# Antibody substitutions against a bacterial CENP-V/GFA domain-containing protein

Target, a bacterial CENP-V/GFA domain-containing protein: MTTTGGCYCGEIRYEADGEPVMKGECHCRECQYLTGGQANDFMAMPTAGFRYTKGEPKKFKRSDLDHAVTREFCGTCGTHILTRSPALPDAVILKVGSLDDTSLFGQPQVVMQTADAPSFHHIPEGIPSFERFPG

Starting antibody Fv: VH: EVQLVQSGAEVKKPGSSVKVSCKASGYTFKNYNISWVRQAPGQGLEWMGEIRPLLGTTYYAQKFQGRVTITADESTSTAYMELSSLRSEDTAVYYCARGELFLPSALGYWGQGTLVTVSS VL: NFMLTQPHSVSESPGKTVTISCTRSSGNIGFQSVQWYQQRPGSAPTTVIYRNSDRHSGVPDRFSGSIDSSSNSASLTISGLKTEDEADYYCQSGDVSINTLVFGGGTKLTVL

Predicted complex (target, then binder):
């Protein structure tokens, strides 16, 4: 299965082979900054199957944090594409908003970081939810 | 504090089945994966499959597809591995090991092992 | 669909440093985390290194792990060797796209 996507302006395109490792929804403050205030819906996709087919993303990594994630986004239109975590080298955290077909996400399998959720976030019913991470 | 305690050694005849249990304690069972790994005498480690209780999924190594069944009982925090159509080359120590949901390739804690001997 | 190749055995004197290699036959070693396990005779494996270089709880800092993309390999390095380090060591990685874990063949470490 090949999943396709890119940024709003079309300068960045990608392909992602394989099935999602996990489909999740994160309510943490970092995600809220990136989404403009909503939770972040993501598909963790195998790193080995991911490739940019057009353009190069701009990257951001906090230099003041141990094990900081790298965030990749379009430098022209700001669309967030994915996050790479040194804690999870096996997958890229693909942002659902960058998918060509957003229906591939369906529903999250797990919801996390609800402790940061402001009152206007909706937490899906019937899905395992965690104040921080499972564990 | 994390512990995986396995059922005792078994002696089986060729053609029969064995079911090994792995009782987990010291953590929230459904939030972690359980893999099964075996080791024949004098040989290395061989992954058999895993169950992911939170996601409701189970995966098997191609070599064992059709002969192995991995299950979990969340109410007793116990995982099971059943291997059918036993042969003498299935003689091995069988381990359960706990994996992470987001790092499914990593096994952090191991059971003590269960020796299964297949002989006629 | 891939193999992890380790030397069959390595040996070194107490107090010295040893490095055990783990070469991935196909696919990029950097795209799948590498773990290292220690197994003493008659005992279950224990986790030494996970996520390429992170030490598991209780593992001394003289154990370290690394990745080398140019040789498509991982390494376990044990400095200040002690006689209790004598064991079999296994590297392990996977192919997340097919939900498969793969172990290396194992390396017997002898401390002389």
């Amino acid at each position: 299965m090949t999943t396709t996507g890119g940024c709003y302006c079309g300068e960045i395109r990608y392909e992602a082979d394989g099935e999602p490792v996990m489909k999740g929804e994160c309510h943490c403050r970092e995600c809220q900054y990136l989404t403009g205030g909503q939770a972040n819906d993501f598909m963790a996709m195998p790193t080995a199957g991911f490739r940019y087919t057009k353009g190069e993303p701009k990257k951001f990594k906090r230099s003041d944090l141990d094990h900081a994630v790298t965030r990749e986004f379009c430098g022209t239109c700001g669309t967030h594409i994915l996050t790479r975590s040194p804690a999870l080298p096996d997958a890229v955290i693909l942002k659902v908003g960058s998918l060509d077909d957003t229906s591939l996400f369906g529903q999250p399998q797990v919801v996390m970081q609800t402790a940061d959720a402001p009152s206007f976030h909706h937490i899906p019913e019937g899905i395992p939810s965690f104040e921080r991470f499972p564990g | 504090e994390v512990q995986l305690v396995q059922s005792g050694a078994e002696v089986k005849k060729p053609g029969s089945s064995v079911k090994v249990s792995c009782k987990a304690s010291g953590y929230t069972f459904k939030n972690y994966n359980i893999s099964w790994v075996r080791q024949a005498p004098g040989q290395g480690l061989e992954w058999m499959g895993e169950i992911r209780p939170l996601l409701g999924t189970t995966y098997y190594a191609q070599k064992f597809q059709g002969r192995v069944t991995i299950t979990a009982d969340e109410s007793t925090s116990t995982a099971y591995m059943e291997l059918s159509s036993l042969r003498s080359e299935d003689t091995a120590v069988y381990y359960c090991a706990r994996g992470e949901l987001f790092l499914p390739s990593a096994l952090g804690y191991w059971g003590q092992g269960t020796l299964v001997t297949v002989s006629s | 669909n891939f193999m992890l190749t380790q030397p069959h055995s390595v040996s070194e004197s107490p107090g010295k440093t040893v490095t055990i290699s783990c070469t991935r036959s196909s696919g990029n070693i950097g795209f799948q985390s590498v773990q290292w396990y220690q197994q003493r005779p008659g005992s279950a494996p224990t986790t030494v290194i996970y996520r390429n270089s992170d030490r598991h709880s209780g593992v001394p800092d003289r154990f370290s792990g690394s990745i080398d993309s140019s040789s498509n390999s991982a390494s376990l390095t044990i400095s200040g060797l002690k006689t209790e380090d004598e064991a079999d060591y296994y590297c392990q990685s996977g192919d997340v796209s097919i939900n498969t874990l793969v172990f290396g063949g194992g390396t017997k470490l002898t401390v002389l």

The target site combines nonpolar strand residues (Val21, Met22, Pro46, Val110), a helical stretch from Thr47 to Gly49, a loop carrying the acidic Asp90, and a tail ending in Pro134 and Gly135. Antibody residues are marked VH or VL, and unmarked residues belong to the target. Numbering is sequential along each chain. All structures and binding changes here are computed predictions, not observations.

## VL Phe31Gly

VL Phe31 rests against Thr47 and Ala48. Would you expect glycine to loosen the antibody's hold?

No, the predicted hold is about the same, and the starting design remains the current lead. Glycine only grazes those residues, while VH Leu103 gains contact with Asp90, and VL Arg51 meets Pro89 and hydrogen-bonds to the Ala87 backbone. These gains may offset the missing ring.

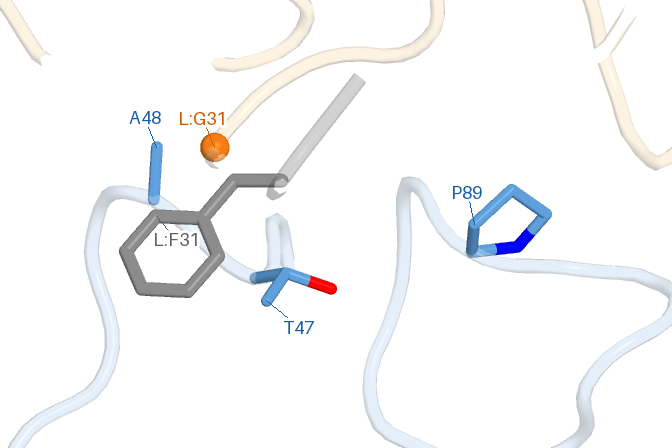
VL Phe31Gly, with the old side chain gray, the new residue orange, and target Thr47, Ala48 and Pro89 blue. Dashes in these pictures mark polar contacts in a single prediction; the text follows the consensus of the predictions, so the two can differ.

## VH Tyr32His

VH Tyr32 touches Gly135. Would histidine make binding weaker or stronger?

Probably neither, so the substitution is not kept. Histidine preserves the contact and adds a hydrogen bond to the Gly135 backbone, which may simply replace a bond to water.

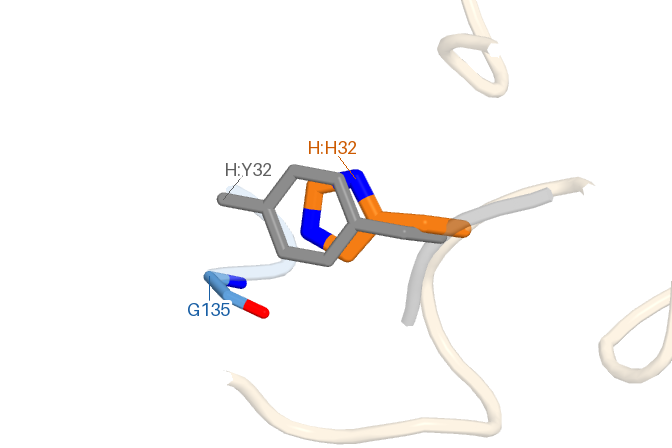
VH Tyr32His beside Gly135.

## VH Phe102Val and VL Ser33Asp

VH Phe102 lies against Met22, Met112 and Pro134, and VL Ser33 hydrogen-bonds to Asp90 through both backbone and side chain. Does this pair leave binding increased, decreased or unchanged?

Greatly decreased in the prediction, and the pair is dropped. No reliable pose emerges. Aspartate probably repels Asp90, and valine may underfill the ring's space, but their effects cannot be separated.

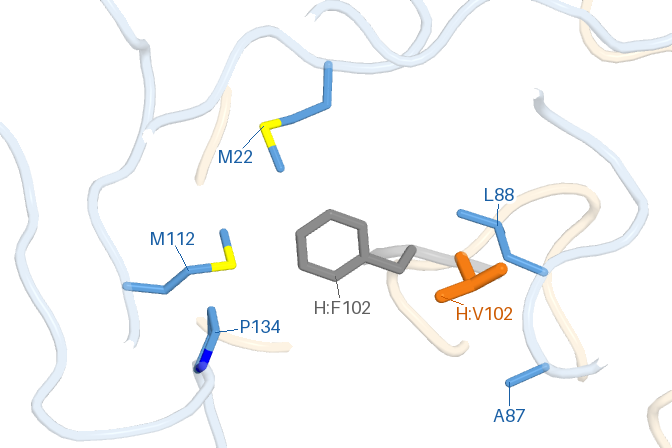
VH Phe102Val, laid onto the earlier pose, near Met22, Met112 and Pro134.

## VL Phe31Thr and VL Ser97Tyr

VL Phe31 covers Thr47 and Ala48, and VL Ser97 touches Pro46. Do threonine and tyrosine represent an improvement?

No, a large predicted regression, and the current lead stays. The antibody cannot be placed with confidence. Since VL position 31 tolerates glycine, crowding by tyrosine is a plausible cause, though threonine could also contribute.

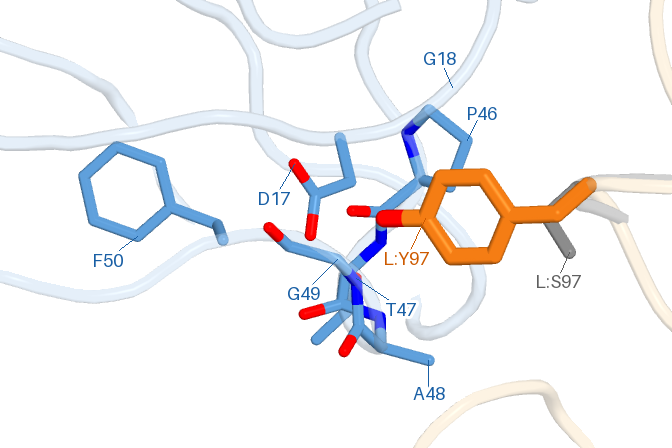
VL Ser97Tyr, laid onto the earlier pose, near Asp17, Pro46 and Gly49.

## VH Asn31Leu and VL Val96Met

VH Asn31 contacts Phe130 and Pro134, while VL Val96 contacts Asp90. How would these substitutions change the interaction?

They are expected to weaken it, and neither is kept. Leucine retains only Phe130, and methionine touches Pro46 instead of Asp90. Despite gains elsewhere, VH Tyr32 loses Gly135 and VH Leu54 loses Pro128, suggesting a poorer fit along the target's tail.

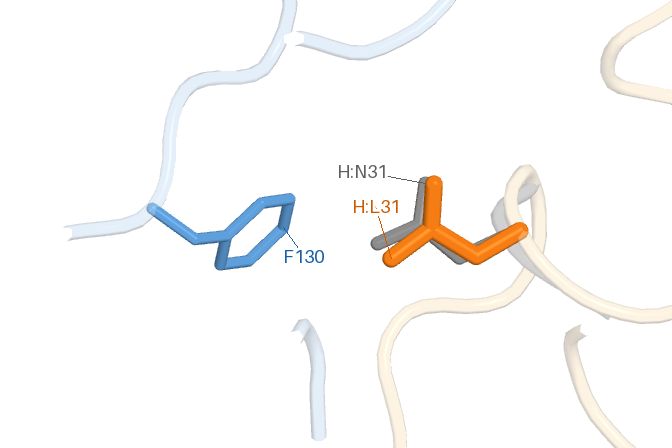
VH Asn31Leu beside Phe130, with the old binder laid onto the new pose.

## VL Gln32Asn

VL Gln32 only brushes Ala48 and Asp90. Would you expect asparagine to loosen the hold?

No, it tightens the modelled hold, and this variant becomes the current lead. Asparagine settles against Asp90. It has the same neutral amide on a shorter side chain, which may fit more easily beside that loop.

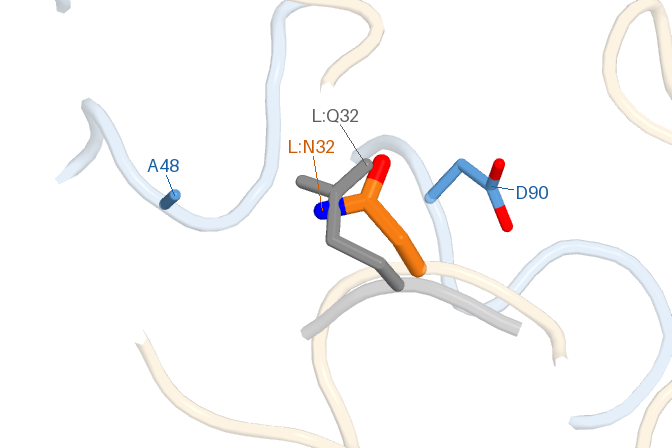
VL Gln32Asn with Ala48 and Asp90.

## VH Phe102Leu and VL Ser97Ile

VH Phe102 meets Met22, Met112 and Pro134, and VL Ser97 meets only Pro46. Would this variant bind more weakly than the current lead, or more strongly?

More strongly, by prediction, and both substitutions carry forward. Leucine sits against Met22 and Leu88, while isoleucine spans Pro46, Ala48 and Gly49. VH Leu54 also gains Val110, and VH Leu101 gains Met22. Broader nonpolar contact probably helps, although this round isolates neither substitution.

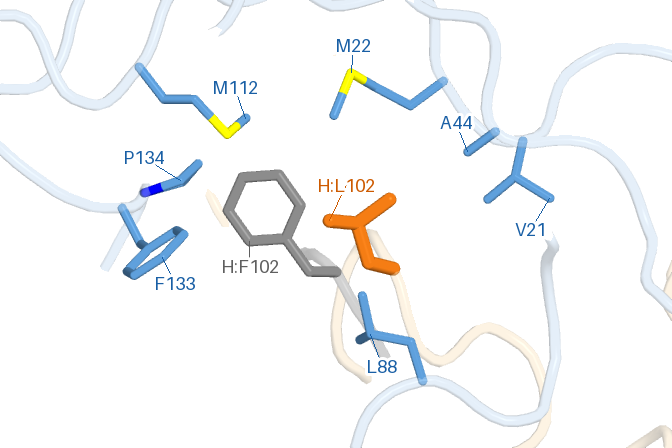
VH Phe102Leu among Met22, Leu88, Met112 and Pro134.

## VL Phe31Gly and VL Val96Leu

VL Phe31 still rests on Thr47 and Ala48, and VL Val96 now touches Pro46 and Asp90. Does this pair improve binding?

Yes, a computed improvement, and it becomes the current lead. Leucine keeps valine's partners and reaches Val21, while glycine makes only glancing contact. VH Leu54 gains Phe130 and Pro134, though VH Leu103 and VH Pro104 lose contacts. Leucine's longer reach is a plausible explanation, since glycine alone makes no difference in the starting design, but the two may cooperate here.

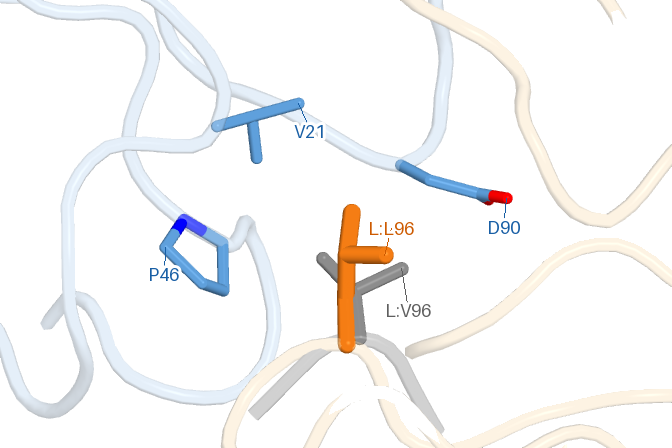
VL Val96Leu with Val21, Pro46 and Asp90.

## VH Leu54Tyr

VH Leu54 nestles among Val110, Pro128, Phe130 and Pro134. How would tyrosine change the interaction?

It is predicted to weaken it sharply and is discarded. Tyrosine loses these partners and merely skims Val21 and Gln109. VH Asn31, VH Tyr32 and VH Leu55 lose contacts too. The larger, polar-tipped ring probably cannot fit where leucine does, disturbing its neighbours.

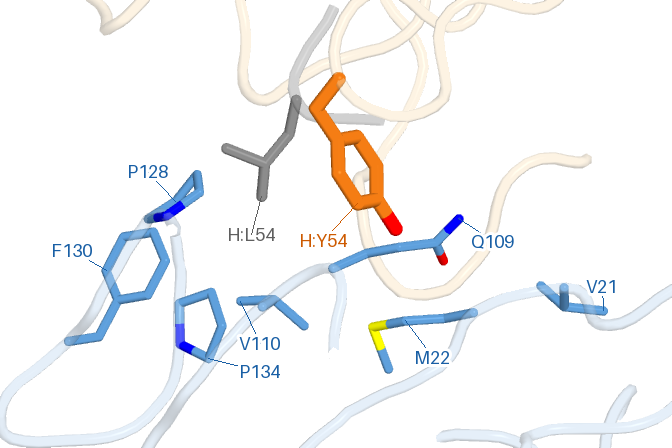
VH Leu54Tyr near Val110, Pro128, Phe130 and Pro134.

## VH Lys30Met and VH Leu102Phe

VH Lys30 has no lasting target contact, while VH Leu102 touches Val21, Met22 and Leu88. With both replaced, is binding increased, decreased or unchanged?

Essentially unchanged in the prediction, so the current lead stands. Methionine likewise finds no steady partner. Phenylalanine contacts Met22, Phe42, Ala44, Leu88 and Met112, but VH Leu101 loses Met22. This hydrophobic patch seems to accept either side chain, hinting that VL Ser97Ile matters more in its earlier pairing with VH Phe102Leu.

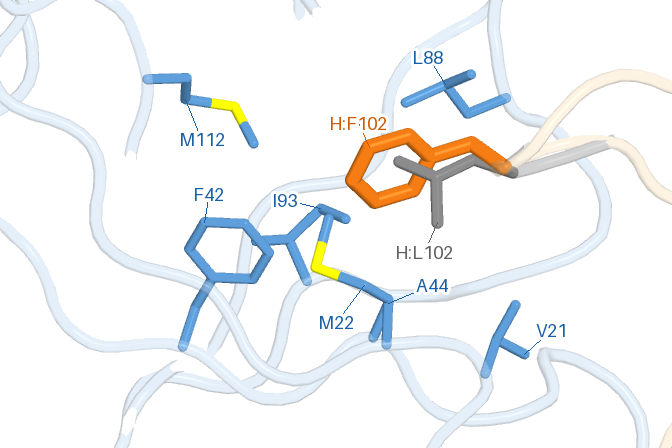
VH Leu102Phe among Met22, Phe42, Ala44, Leu88 and Met112.

## VH Leu55Ile

VH Leu55 lies against Met22 and Gln109. Would you expect its isomer to loosen the hold?

No, the computed hold is much the same, and leucine stays. Isoleucine keeps only Gln109, while VH Leu101 loses Pro134 and VH Leu103 loses Asp90. These particular contacts may contribute little.

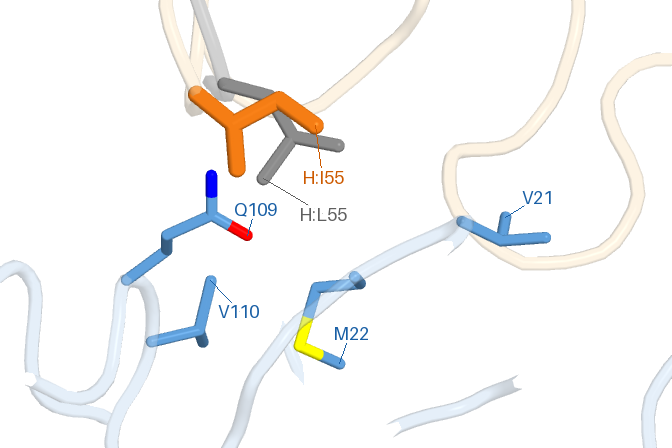
VH Leu55Ile near Met22 and Gln109.

## VL Gly31Phe and VL Asn32Ile

In the current lead, VL Gly31 and VL Asn32 both graze Ala48 and Asp90, and the glycine also brushes Thr47. Would this pair make binding weaker or stronger?

Much weaker, by prediction, and it is set aside. Both new side chains press on Ala48, and isoleucine also meets Asp90. Meanwhile VH Leu101 loses Met22 and Pro134, and VH Leu102 loses Val21. The added bulk may shift the antibody, and isoleucine may shield Asp90 from water without offering a hydrogen bond.

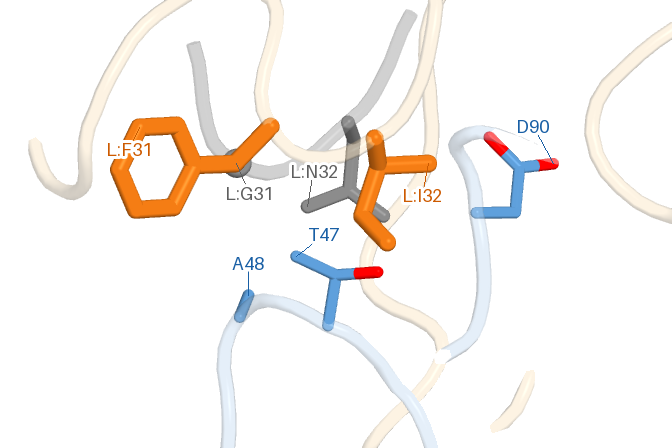
VL Gly31Phe and VL Asn32Ile with Thr47, Ala48 and Asp90.

## VH Asn31Met and VL Ile97Asn

VH Asn31 touches Phe130, Pro134 and Gly135, and VL Ile97 covers Pro46 and Gly49. Do these substitutions increase binding, decrease it or leave it unchanged?

They greatly decrease predicted binding and are not kept. Methionine trades Gly135 for Val110, and the new asparagine only skims the Pro46 region. VH Thr28 gains a hydrogen bond to the Gly135 backbone, but VH Tyr32 and VH Leu54 lose tail contacts. Poorer packing in both regions may be responsible.

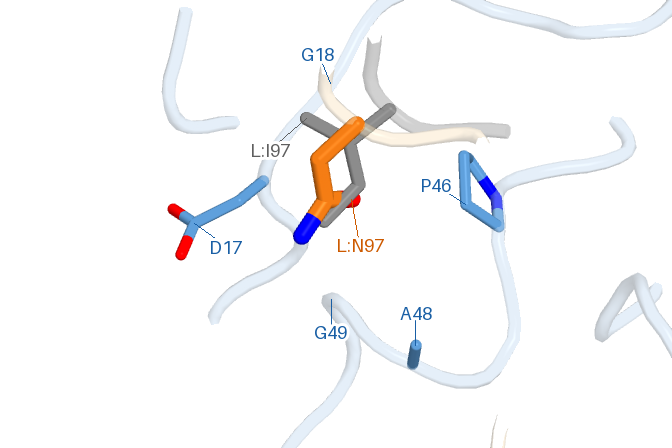
VL Ile97Asn near Asp17, Pro46 and Gly49.

## VH Asn31Ser and VL Leu96Tyr

VH Asn31 lies along Phe130, Pro134 and Gly135, while VL Leu96 bridges Val21, Pro46 and Asp90. Is this variant an improvement?

No, it is a severe computed regression with no dependable pose, and the current lead stays. Tyrosine may be too bulky for leucine's space, and serine may cover the tail less well, but neither effect is isolated.

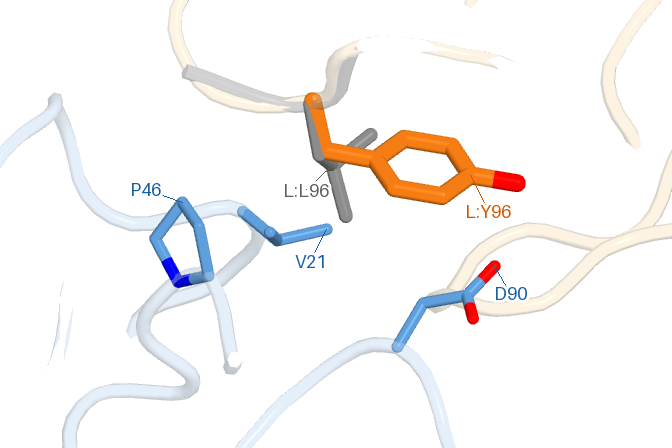
VL Leu96Tyr, laid onto the earlier pose, with Val21, Pro46 and Asp90.

## VL Asn32Asp

VL Asn32 lightly touches Ala48 and Asp90. How would aspartate change the interaction?

It is expected to weaken it greatly, so asparagine stays. Aspartate grazes the same residues, while VL Leu96 loses Asp90 and VH Leu102 loses Val21. Because the side chain hardly changes shape, repulsion between its new negative charge and Asp90 is the likeliest reason.

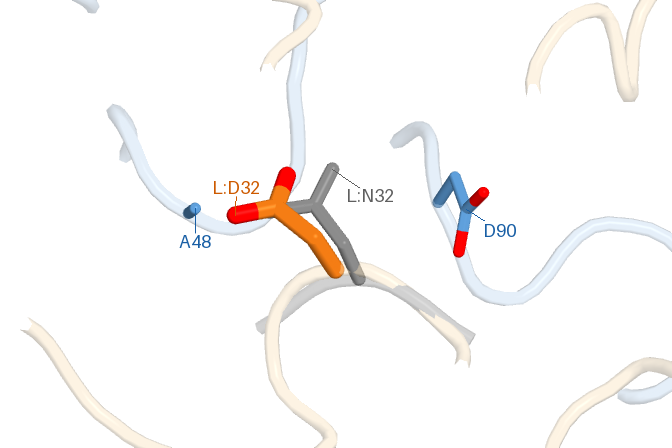
VL Asn32Asp beside Ala48 and Asp90.

## VH Arg52Ala and VL Asn32Asp

VH Arg52 just reaches Val21, and VL Asn32 brushes Ala48 and Asp90. Would you expect this pair to loosen the hold?

Yes, the predicted hold loosens greatly, no trustworthy pose emerges, and the pair is dropped. Aspartate alone already brings a large penalty, so the cost of losing arginine remains unclear.

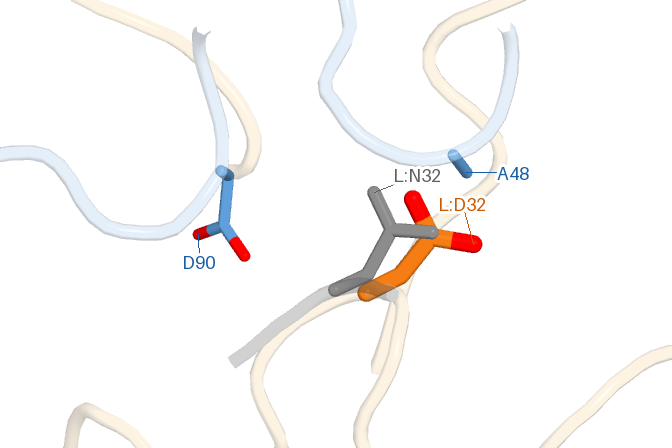
VL Asn32Asp in the paired variant, with Ala48 and Asp90.

## VH Lys30Asn and VL Ile97Asn

VH Lys30 has no steady target partner, while VL Ile97 rests on Pro46 and Gly49. Would asparagine at both positions make binding weaker or stronger?

Weaker, the prediction says, and neither is kept. VH Asn30 also lacks a steady partner, VL Asn97 makes only faint contact around Pro46, and VH Leu102 loses Val21. Losing isoleucine's nonpolar surface is the more likely cause.

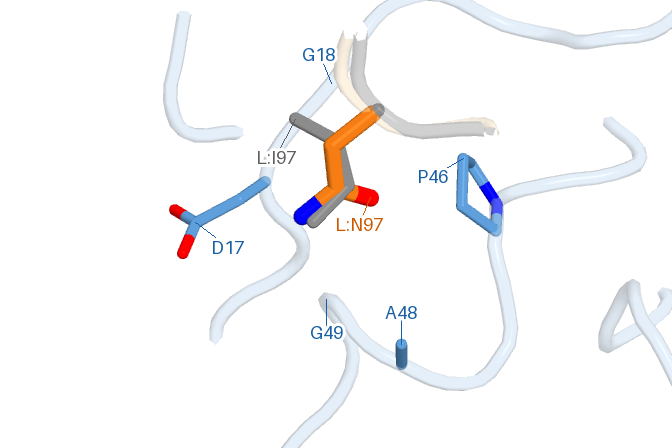
VL Ile97Asn with Asp17, Gly18, Pro46, Ala48 and Gly49.

## The resulting design

The best design carries VH Phe102Leu with VL Phe31Gly, VL Gln32Asn, VL Val96Leu and VL Ser97Ile. It is predicted to bind far better than the starting antibody, with a confidently modelled interface.

Final sequence: VH: EVQLVQSGAEVKKPGSSVKVSCKASGYTFKNYNISWVRQAPGQGLEWMGEIRPLLGTTYYAQKFQGRVTITADESTSTAYMELSSLRSEDTAVYYCARGELLLPSALGYWGQGTLVTVSS VL: NFMLTQPHSVSESPGKTVTISCTRSSGNIGGNSVQWYQQRPGSAPTTVIYRNSDRHSGVPDRFSGSIDSSSNSASLTISGLKTEDEADYYCQSGDLIINTLVFGGGTKLTVL

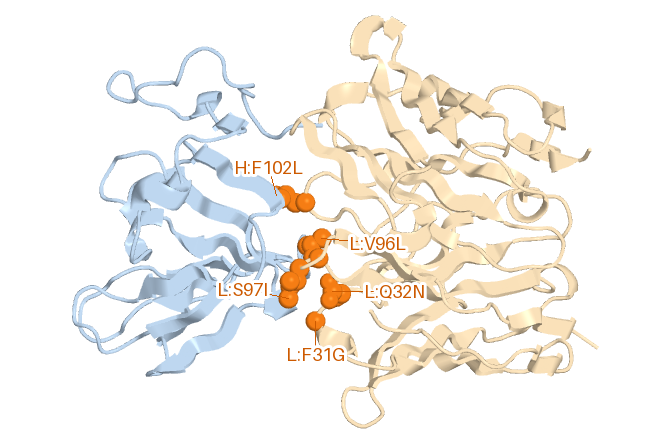
The whole final complex, with the target pale blue, the binder pale orange and the side chains that differ from the start as orange spheres.

## What does this target want from a binder?

The predictions favor medium-sized aliphatic side chains on the target's nonpolar patches: VH Leu54 between Val110 and the tail, VL Leu96 across Val21 and Pro46, and VL Ile97 on Pro46 and Gly49. VH position 102 appears to accept either leucine or phenylalanine against Met22 and Leu88.

Around Asp90 they favor small, neutral polar residues, with VL Ser33 and VH Ser105 supplying hydrogen bonds and VL Asn32 alongside. They also favor keeping VH Asn31 on the tail, though its replacements are only tried in pairs. VL position 31 needs no ring, and conservative substitutions at VH positions 32 and 55 make little difference.

The clearest things to avoid are negative charge beside Asp90 and tyrosine at VH position 54. Paired substitutions also argue, less certainly, against tyrosine at VL positions 96 and 97, asparagine at VL position 97, and hydrophobic bulk at VL positions 31 and 32 together.